Q: The target is a KTSC domain-containing protein from Flavobacteriaceae: MKAMRWVTYPLSQPEESGLYVVNFKTHNVYMTVLSFFDKNTKKWYDSNDREKLIEGINAFNPFKITYYVHP

The starting binder is a nanobody: EVQLVESGGGVVQPGGSLRLSCAASGFTDGYIIDYWYRQAAGIERELIASIDSDGITNYVDSVKGRFTISRDNSENTMYLQMNSLRAEDTGLYYCARLIIIFEDEETGPAPAYMYWGQGTLVTVSS

Structure prediction before any mutation:
């Protein structure tokens, strides 16, 4: 099992729009979730609601995530 | 079949404690991040705690110091110990699991799957 690899944001940015595992700061805590990055706006969105911004992105895993619908 | 099943919800007075369980079955191997979410009436589901495959835990400020997430791999069960409960903790509590399959070659996107439990109700009322 591979350890999580973090790339510091915004120093580096994803090359493509898509879902990524991110670490973000909310108040005084850090959380790790999936988030959608839009390369055209440079904004991160909730994985379930593309109108809900996620602010405070500290780092991301550089592998783009592909969701598979489990039957 | 892949399944997450919550249990342990109930009615408790302010200042009380509850321990929620999330039993997992049918899952394949992968990098796992387990979560607890809660949803109060008329409000969107709120992430409150997480624990990853490395055992790293995180909490939102509103529960930090009162709630403890943990996992027992031998029983495939995740827990949320809730202490010093308040009226605002009332809601439906869901466990969720994100499984990510990282390829050794690192040449393409990593597949990921999100699973949800059905929820267990916690009511904090005097």
């Amino acid at each position: 099992m591979k350890a999580m690899r973090w790339v510091t944001y915004p120093l580096s940015q994803p090359e493509e729009s898509g879902l990524y595992v991110v670490n973000f700061k909310t108040h005084n805590v850090y959380m790790t979730v999936l988030s959608f990055f839009d390369k055209n706006t440079k904004k991160w969105y909730d994985s379930n609601d593309r109108e809900k911004l996620i602010e405070g992105i500290n780092a991301f895993n550089p592998f783009k995530i592909t969701y598979y619908v489990h039957p | 079949e892949v399944q997450l099943v919550e249990s342990g919800g109930g009615v408790v007075q302010p200042g009380g404690s509850l321990r929620l369980s999330c039993a997992a079955s049918g899952f394949t191997d992968g990098y796992i991040i387990d979560y607890w979410y809660r949803q109060a009436a008329g409000i969107e589901r709120e992430l409150i705690a997480s624990i990853d495959s490395d055992g790293i835990t995180n909490y939102v400020d509103s529960v930090k110091g009162r709630f403890t997430i943990s996992r027992d791999n031998s029983e495939n069960t995740m827990y949320l110990q809730m202490n010093s409960l308040r009226a605002e903790d009332t809601g439906l509590y869901y466990c969720a699991r994100l499984i990510i399959i990282f390829e050794d070659e690192e040449t393409g996107p990593a597949p990921a799957y999100m699973y949800w439990g059905q929820g267990t109700l916690v009511t904090v009322s005097s």

Where do they meet?

A: The site spans target strands around T32 and Y68, nearby loops and the N-terminus. With each chain numbered sequentially, the binder's CDR3 pairs backbone to backbone with target K64, T66 and Y68, while its F102 rests against target M4, N61 and F63. CDR1, CDR2 and the framework cover target Y30 to T32. Every structure and effect on binding here is computed, not measured.

Q: Binder P109, in CDR3, lies against target K64. What does P109->D do?

A: It scores above the start and becomes the template, the design that further substitutions build on. D109 only grazes target F63 and K64, but binder E106 and G108 gain backbone hydrogen bonds to target R5 and K64. Removing proline may let the loop settle differently.

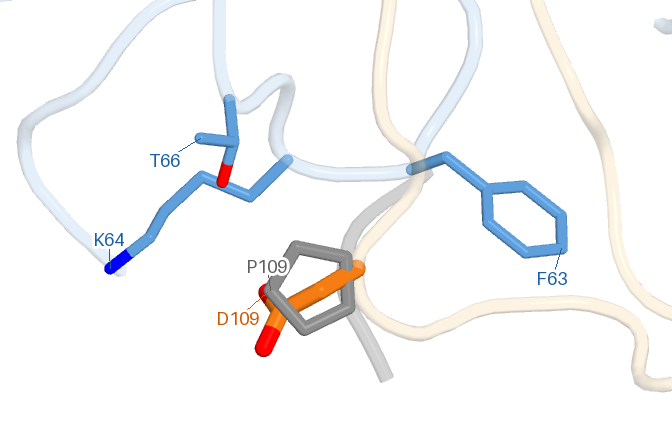
P109->D, with the old side chain gray, the new one orange, and target F63, K64 and T66 blue. Here and below, any dashes link polar atoms that lie close in one sampled model; the description keeps to bonds found in a majority of the models.

Q: What about Y35->I + N58->I + E105->I? Y35 in CDR1 and N58 in CDR2 hydrogen-bond to the target backbone at T32 and Y30; E105 in CDR3 brushes target F63.

A: This candidate is predicted to be very damaging. No reliable pose emerges, perhaps because isoleucine side chains cannot supply those bonds.

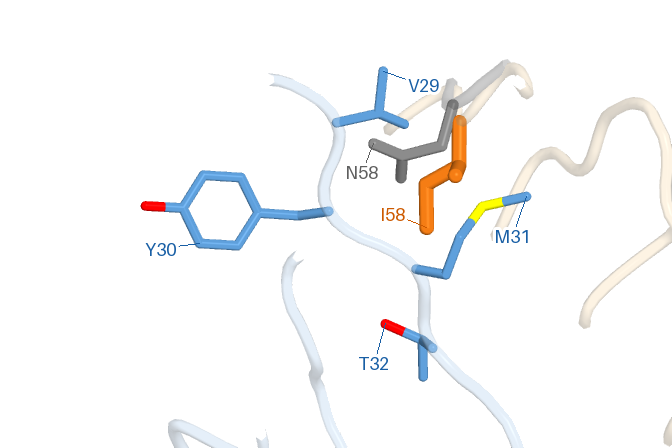
N58->I, laid onto the earlier pose beside target V29 to T32.

Q: And P111->R, where the CDR3 proline contacts target Y68?

A: By the model, it is more likely to bind, so it is kept. R111 lies against target Y67, and binder A112 shifts its backbone pairing from target T66 and Y68 to Y67. Losing proline's constraint may permit a better strand alignment.

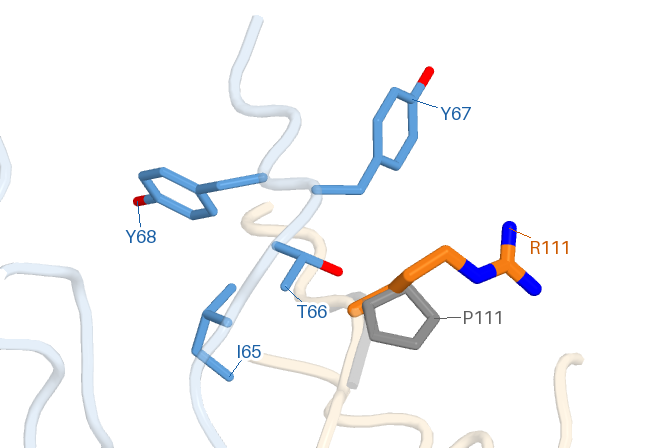
P111->R beside target I65 to Y68.

Q: How does D54->P + Y59->F + G108->P fare? In CDR2, D54 bonds to the backbone of target A3 and Y59 skims target V29 and M31; G108 pairs with target K64.

A: It scores above the template and replaces it. P108 packs against target F63, and binder D109 gains a hydrogen bond to target T66, while P54 and F59 make only glancing contact. Proline may brace CDR3, though this candidate alone cannot assign credit.

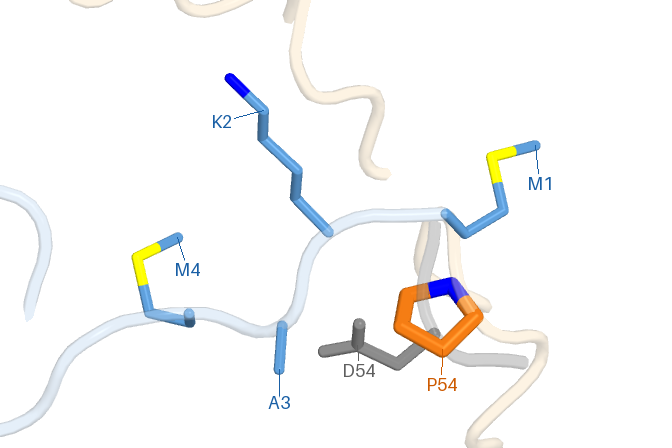
D54->P beside target M1 to M4.

Q: What of Y31->V + L98->V + D109->I? Y31 in CDR1 covers target K2 to M4, L98 in CDR3 meets target L34, and D109 bonds to target T66.

A: The model makes it far less likely to bind. V31 reaches only target K2, V98 has no stable contact, and I109 touches target T66 without bonding. The valines are probably too short to fill these spaces.

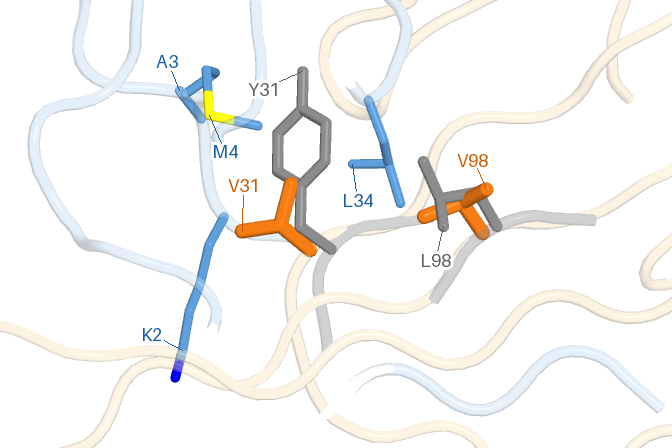
Y31->V + L98->V with target K2, A3, M4 and L34.

Q: And S53->D + F102->Y + Y113->N? S53 in CDR2 grazes target M1, F102 contacts target M4, N61 and F63, and Y113 in CDR3 contacts target Y67 and V69.

A: That scores far below the template. Y102 gains a hydrogen bond to target N61 but loses M4, and N113 merely brushes target V69. Lost nonpolar packing may outweigh the new bond.

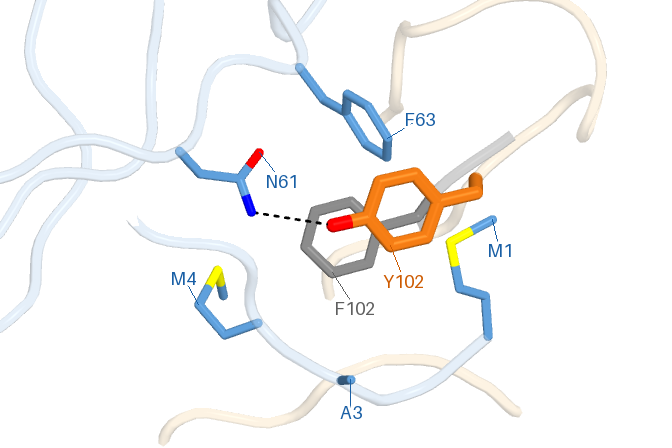
F102->Y with target M4, N61 and F63.

Q: What happens with D29->S + P54->F + E105->D? P54 skims target M1 and K2; D29 in CDR1 and E105 have no lasting contact.

A: The set is predicted to be advantageous and joins the template. F54 packs against target M1 and A3, and binder S53, N58 and V60 pick up target M1, V29 and H27, though N58 leaves target Y30. S29 and D105 stay off the target. The added packing plausibly helps, but no substitution is isolated.

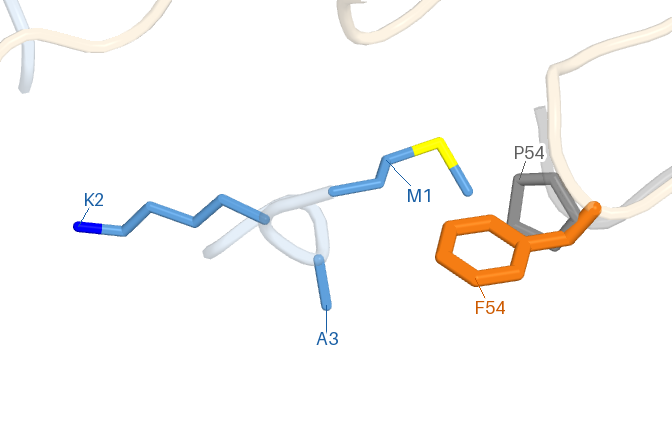
P54->F beside target M1, K2 and A3.

Q: How about Y31->W + F102->T + R111->L? Y31 and F102 share target M4, and R111 meets target Y67.

A: Binding is much less likely, by the model, and the pose is uncertain. Threonine may be too small to replace the ring, but there are no contacts to confirm it.

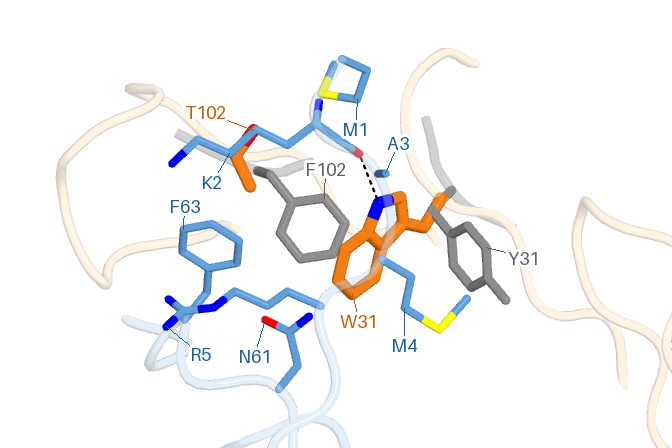
Y31->W + F102->T with target M1 to R5, N61 and F63.

Q: M114, in CDR3, lies on target Y68 and pairs with the backbone of V69. What does M114->K do?

A: It scores below the template. The backbone bond survives, but packing on target Y68 goes, as do framework contacts with target H27. Methionine probably suits that aromatic surface better than a charged side chain.

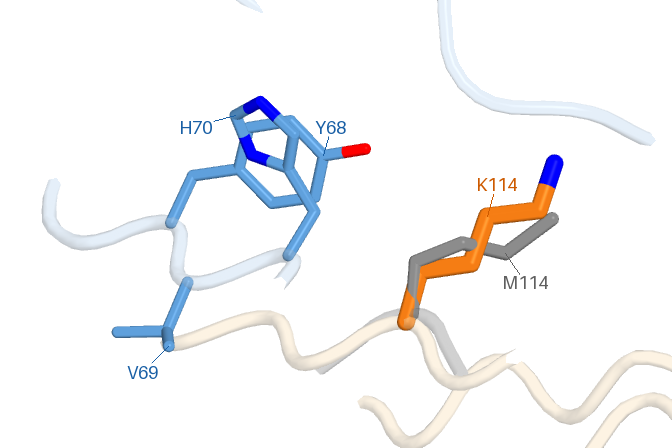
M114->K beside target Y68, V69 and H70.

Q: And G30->L + Y35->R + D109->E? G30 in CDR1 grazes target M1, while Y35 and D109 bond to target T32 and T66.

A: These are predicted to be severely damaging, with no dependable pose. Both hydrogen bonds may need side chains of a particular reach.

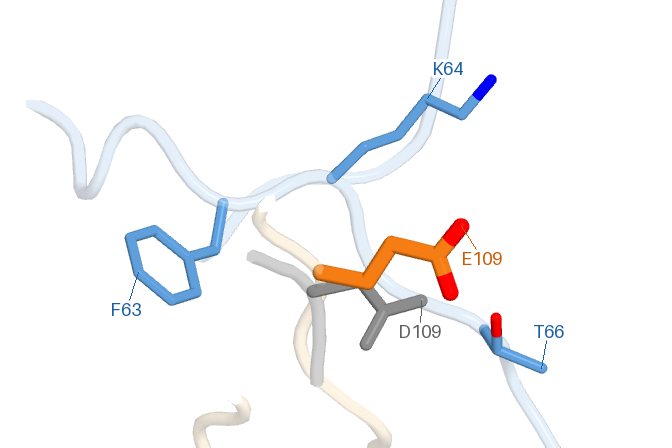
D109->E near target F63, K64 and T66.

Q: What about Y31->I + F102->W + D104->G? Both rings touch target M4; D104 in CDR3 forms a salt bridge with target K2 and contacts F63.

A: The candidate scores far below the template and cannot be placed confidently. Glycine cannot form the salt bridge, and tryptophan might crowd the site, but the cause is unresolved.

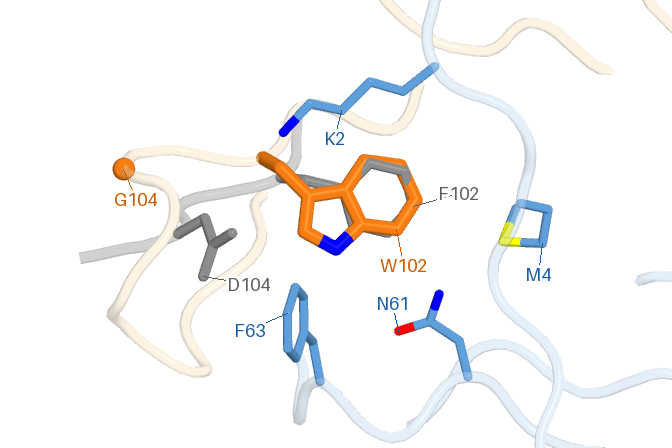
F102->W + D104->G with target K2, M4, N61 and F63.

Q: P108 rests on target F63. What does reverting it, P108->G, do?

A: The reversion is less likely to bind, by the model. Glycine regains its backbone bond to target K64, but binder D109 loses its bond to target T66. This suggests proline itself contributes, perhaps by positioning its neighbour.

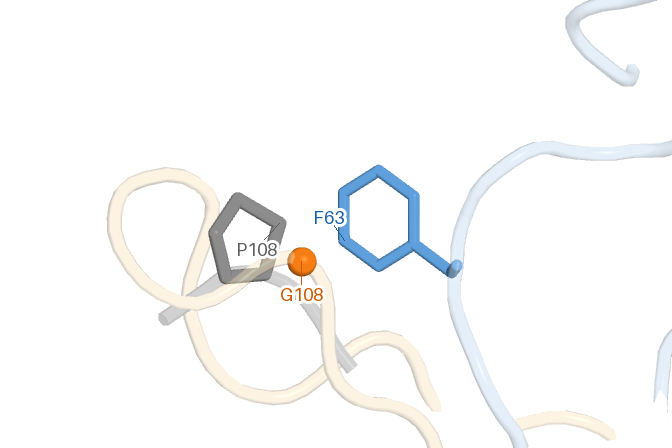
P108->G beside target F63.

Q: How does Y31->F + R111->E + M114->R fare? These residues contact target M4, Y67 and Y68, respectively.

A: It scores far below the template. All keep those partners, although contacts with target H27 and V29 disappear elsewhere. The local contacts do not explain so large a drop.

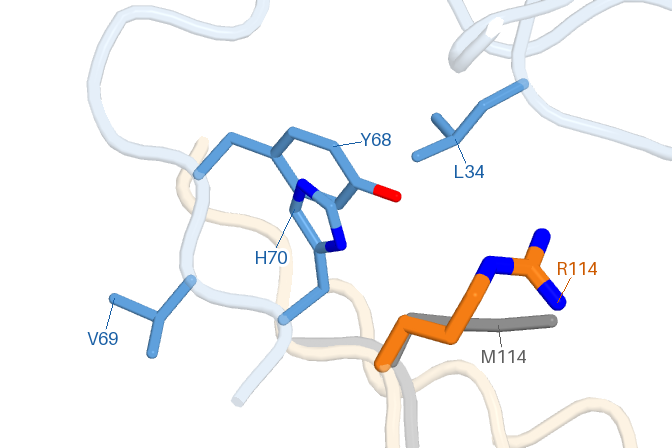
M114->R with target L34, Y68, V69 and H70.

Q: And S53->D + F102->I + M114->R? S53 now packs against target M1, F102 spans target M4, N61 and F63, and M114 covers target Y68.

A: The prediction is strongly damaging. R114 adds a hydrogen bond to target Y68, but I102 retains only target F63, and D53 hardly reaches target M1. Reduced packing is a plausible cause.

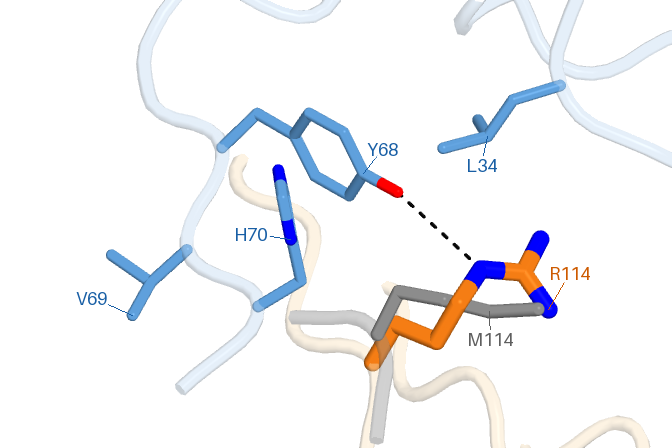
M114->R near target L34 and Y68 to H70.

Q: What does D109->K do by itself, given the aspartate's bond to target T66?

A: It scores below the template. Lysine still touches target T66 but makes no hydrogen bond, and contacts with target H27 and V29 are lost. A short acidic side chain probably fits better here, near target K64.

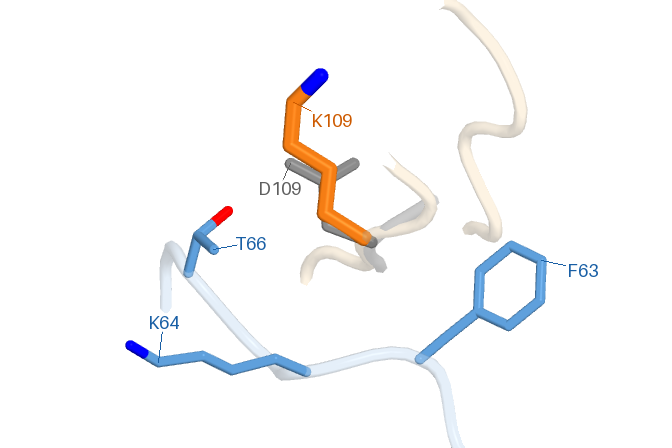
D109->K with target F63, K64 and T66.

Q: What of I33->K + F54->M + L98->F? I33 in CDR1 touches target T32, F54 target M1 and A3, and L98 target L34.

A: By the model, it is far less likely to bind, and no trustworthy pose results. Burying a charge or crowding the target strand could be responsible.

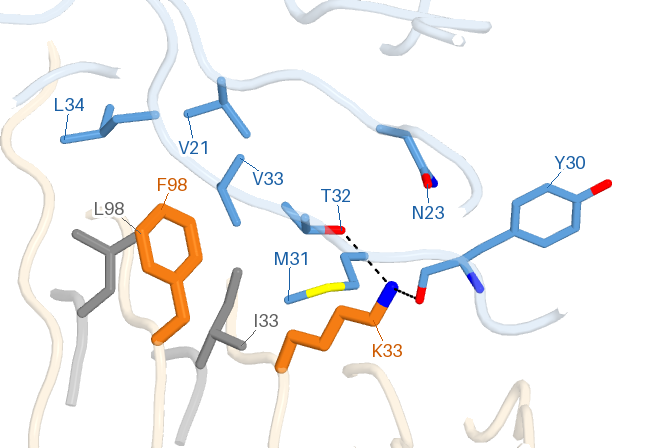
L98->F + I33->K with target V21 and Y30 to L34.

Q: And E103->L + D109->G + Y113->W? E103 in CDR3 brushes target F63, D109 bonds to target T66, and Y113 lies on target Y67 and V69.

A: This scores far below the template. W113 keeps both partners, L103 grazes target T66, and G109 lacks the side-chain bond. That loss and a looser loop may contribute.

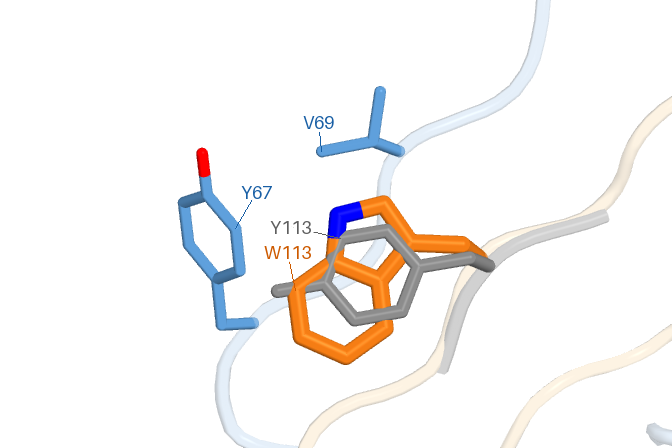
Y113->W beside target Y67 and V69.

Q: Which design comes out best overall?

A: The template carrying D29->S + D54->F + Y59->F + E105->D + G108->P + P109->D + P111->R, which scores far above the start and has a confidently predicted interface: EVQLVESGGGVVQPGGSLRLSCAASGFTSGYIIDYWYRQAAGIERELIASIDSFGITNFVDSVKGRFTISRDNSENTMYLQMNSLRAEDTGLYYCARLIIIFEDDETPDARAYMYWGQGTLVTVSS

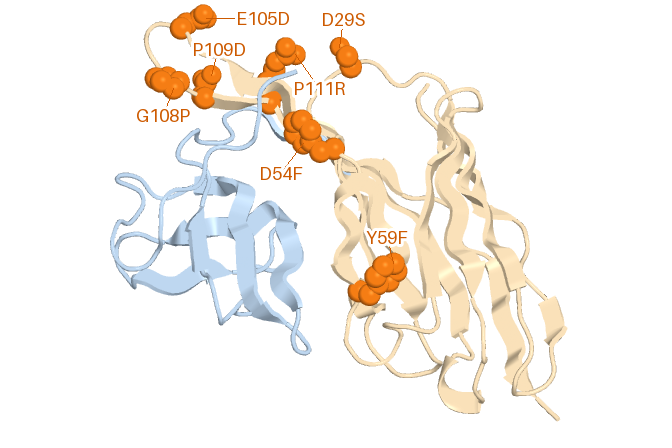
The whole complex, with the target pale blue, the binder pale orange and side chains changed from the start as orange spheres.

Q: So what does this target want from a binder?

A: The predictions favor a CDR3 that pairs with the target backbone from K64 to V69. Single substitutions support binder P108 against target F63, a short acidic D109 bonding to target T66, R111 on target Y67, and nonpolar M114 on target Y68. Glycine at binder position 108 and lysine at 109 or 114 are disfavored.

Less certainly, since these changed in groups, the predictions favor aromatic binder residues Y31, F54 and F102 around the target's N-terminus, aliphatic I33 and L98 on its strand, Y35 bonding to target T32, and acidic D104 facing target K2. They argue against shrinking the packing residues or trading their nonpolar contacts for an extra hydrogen bond.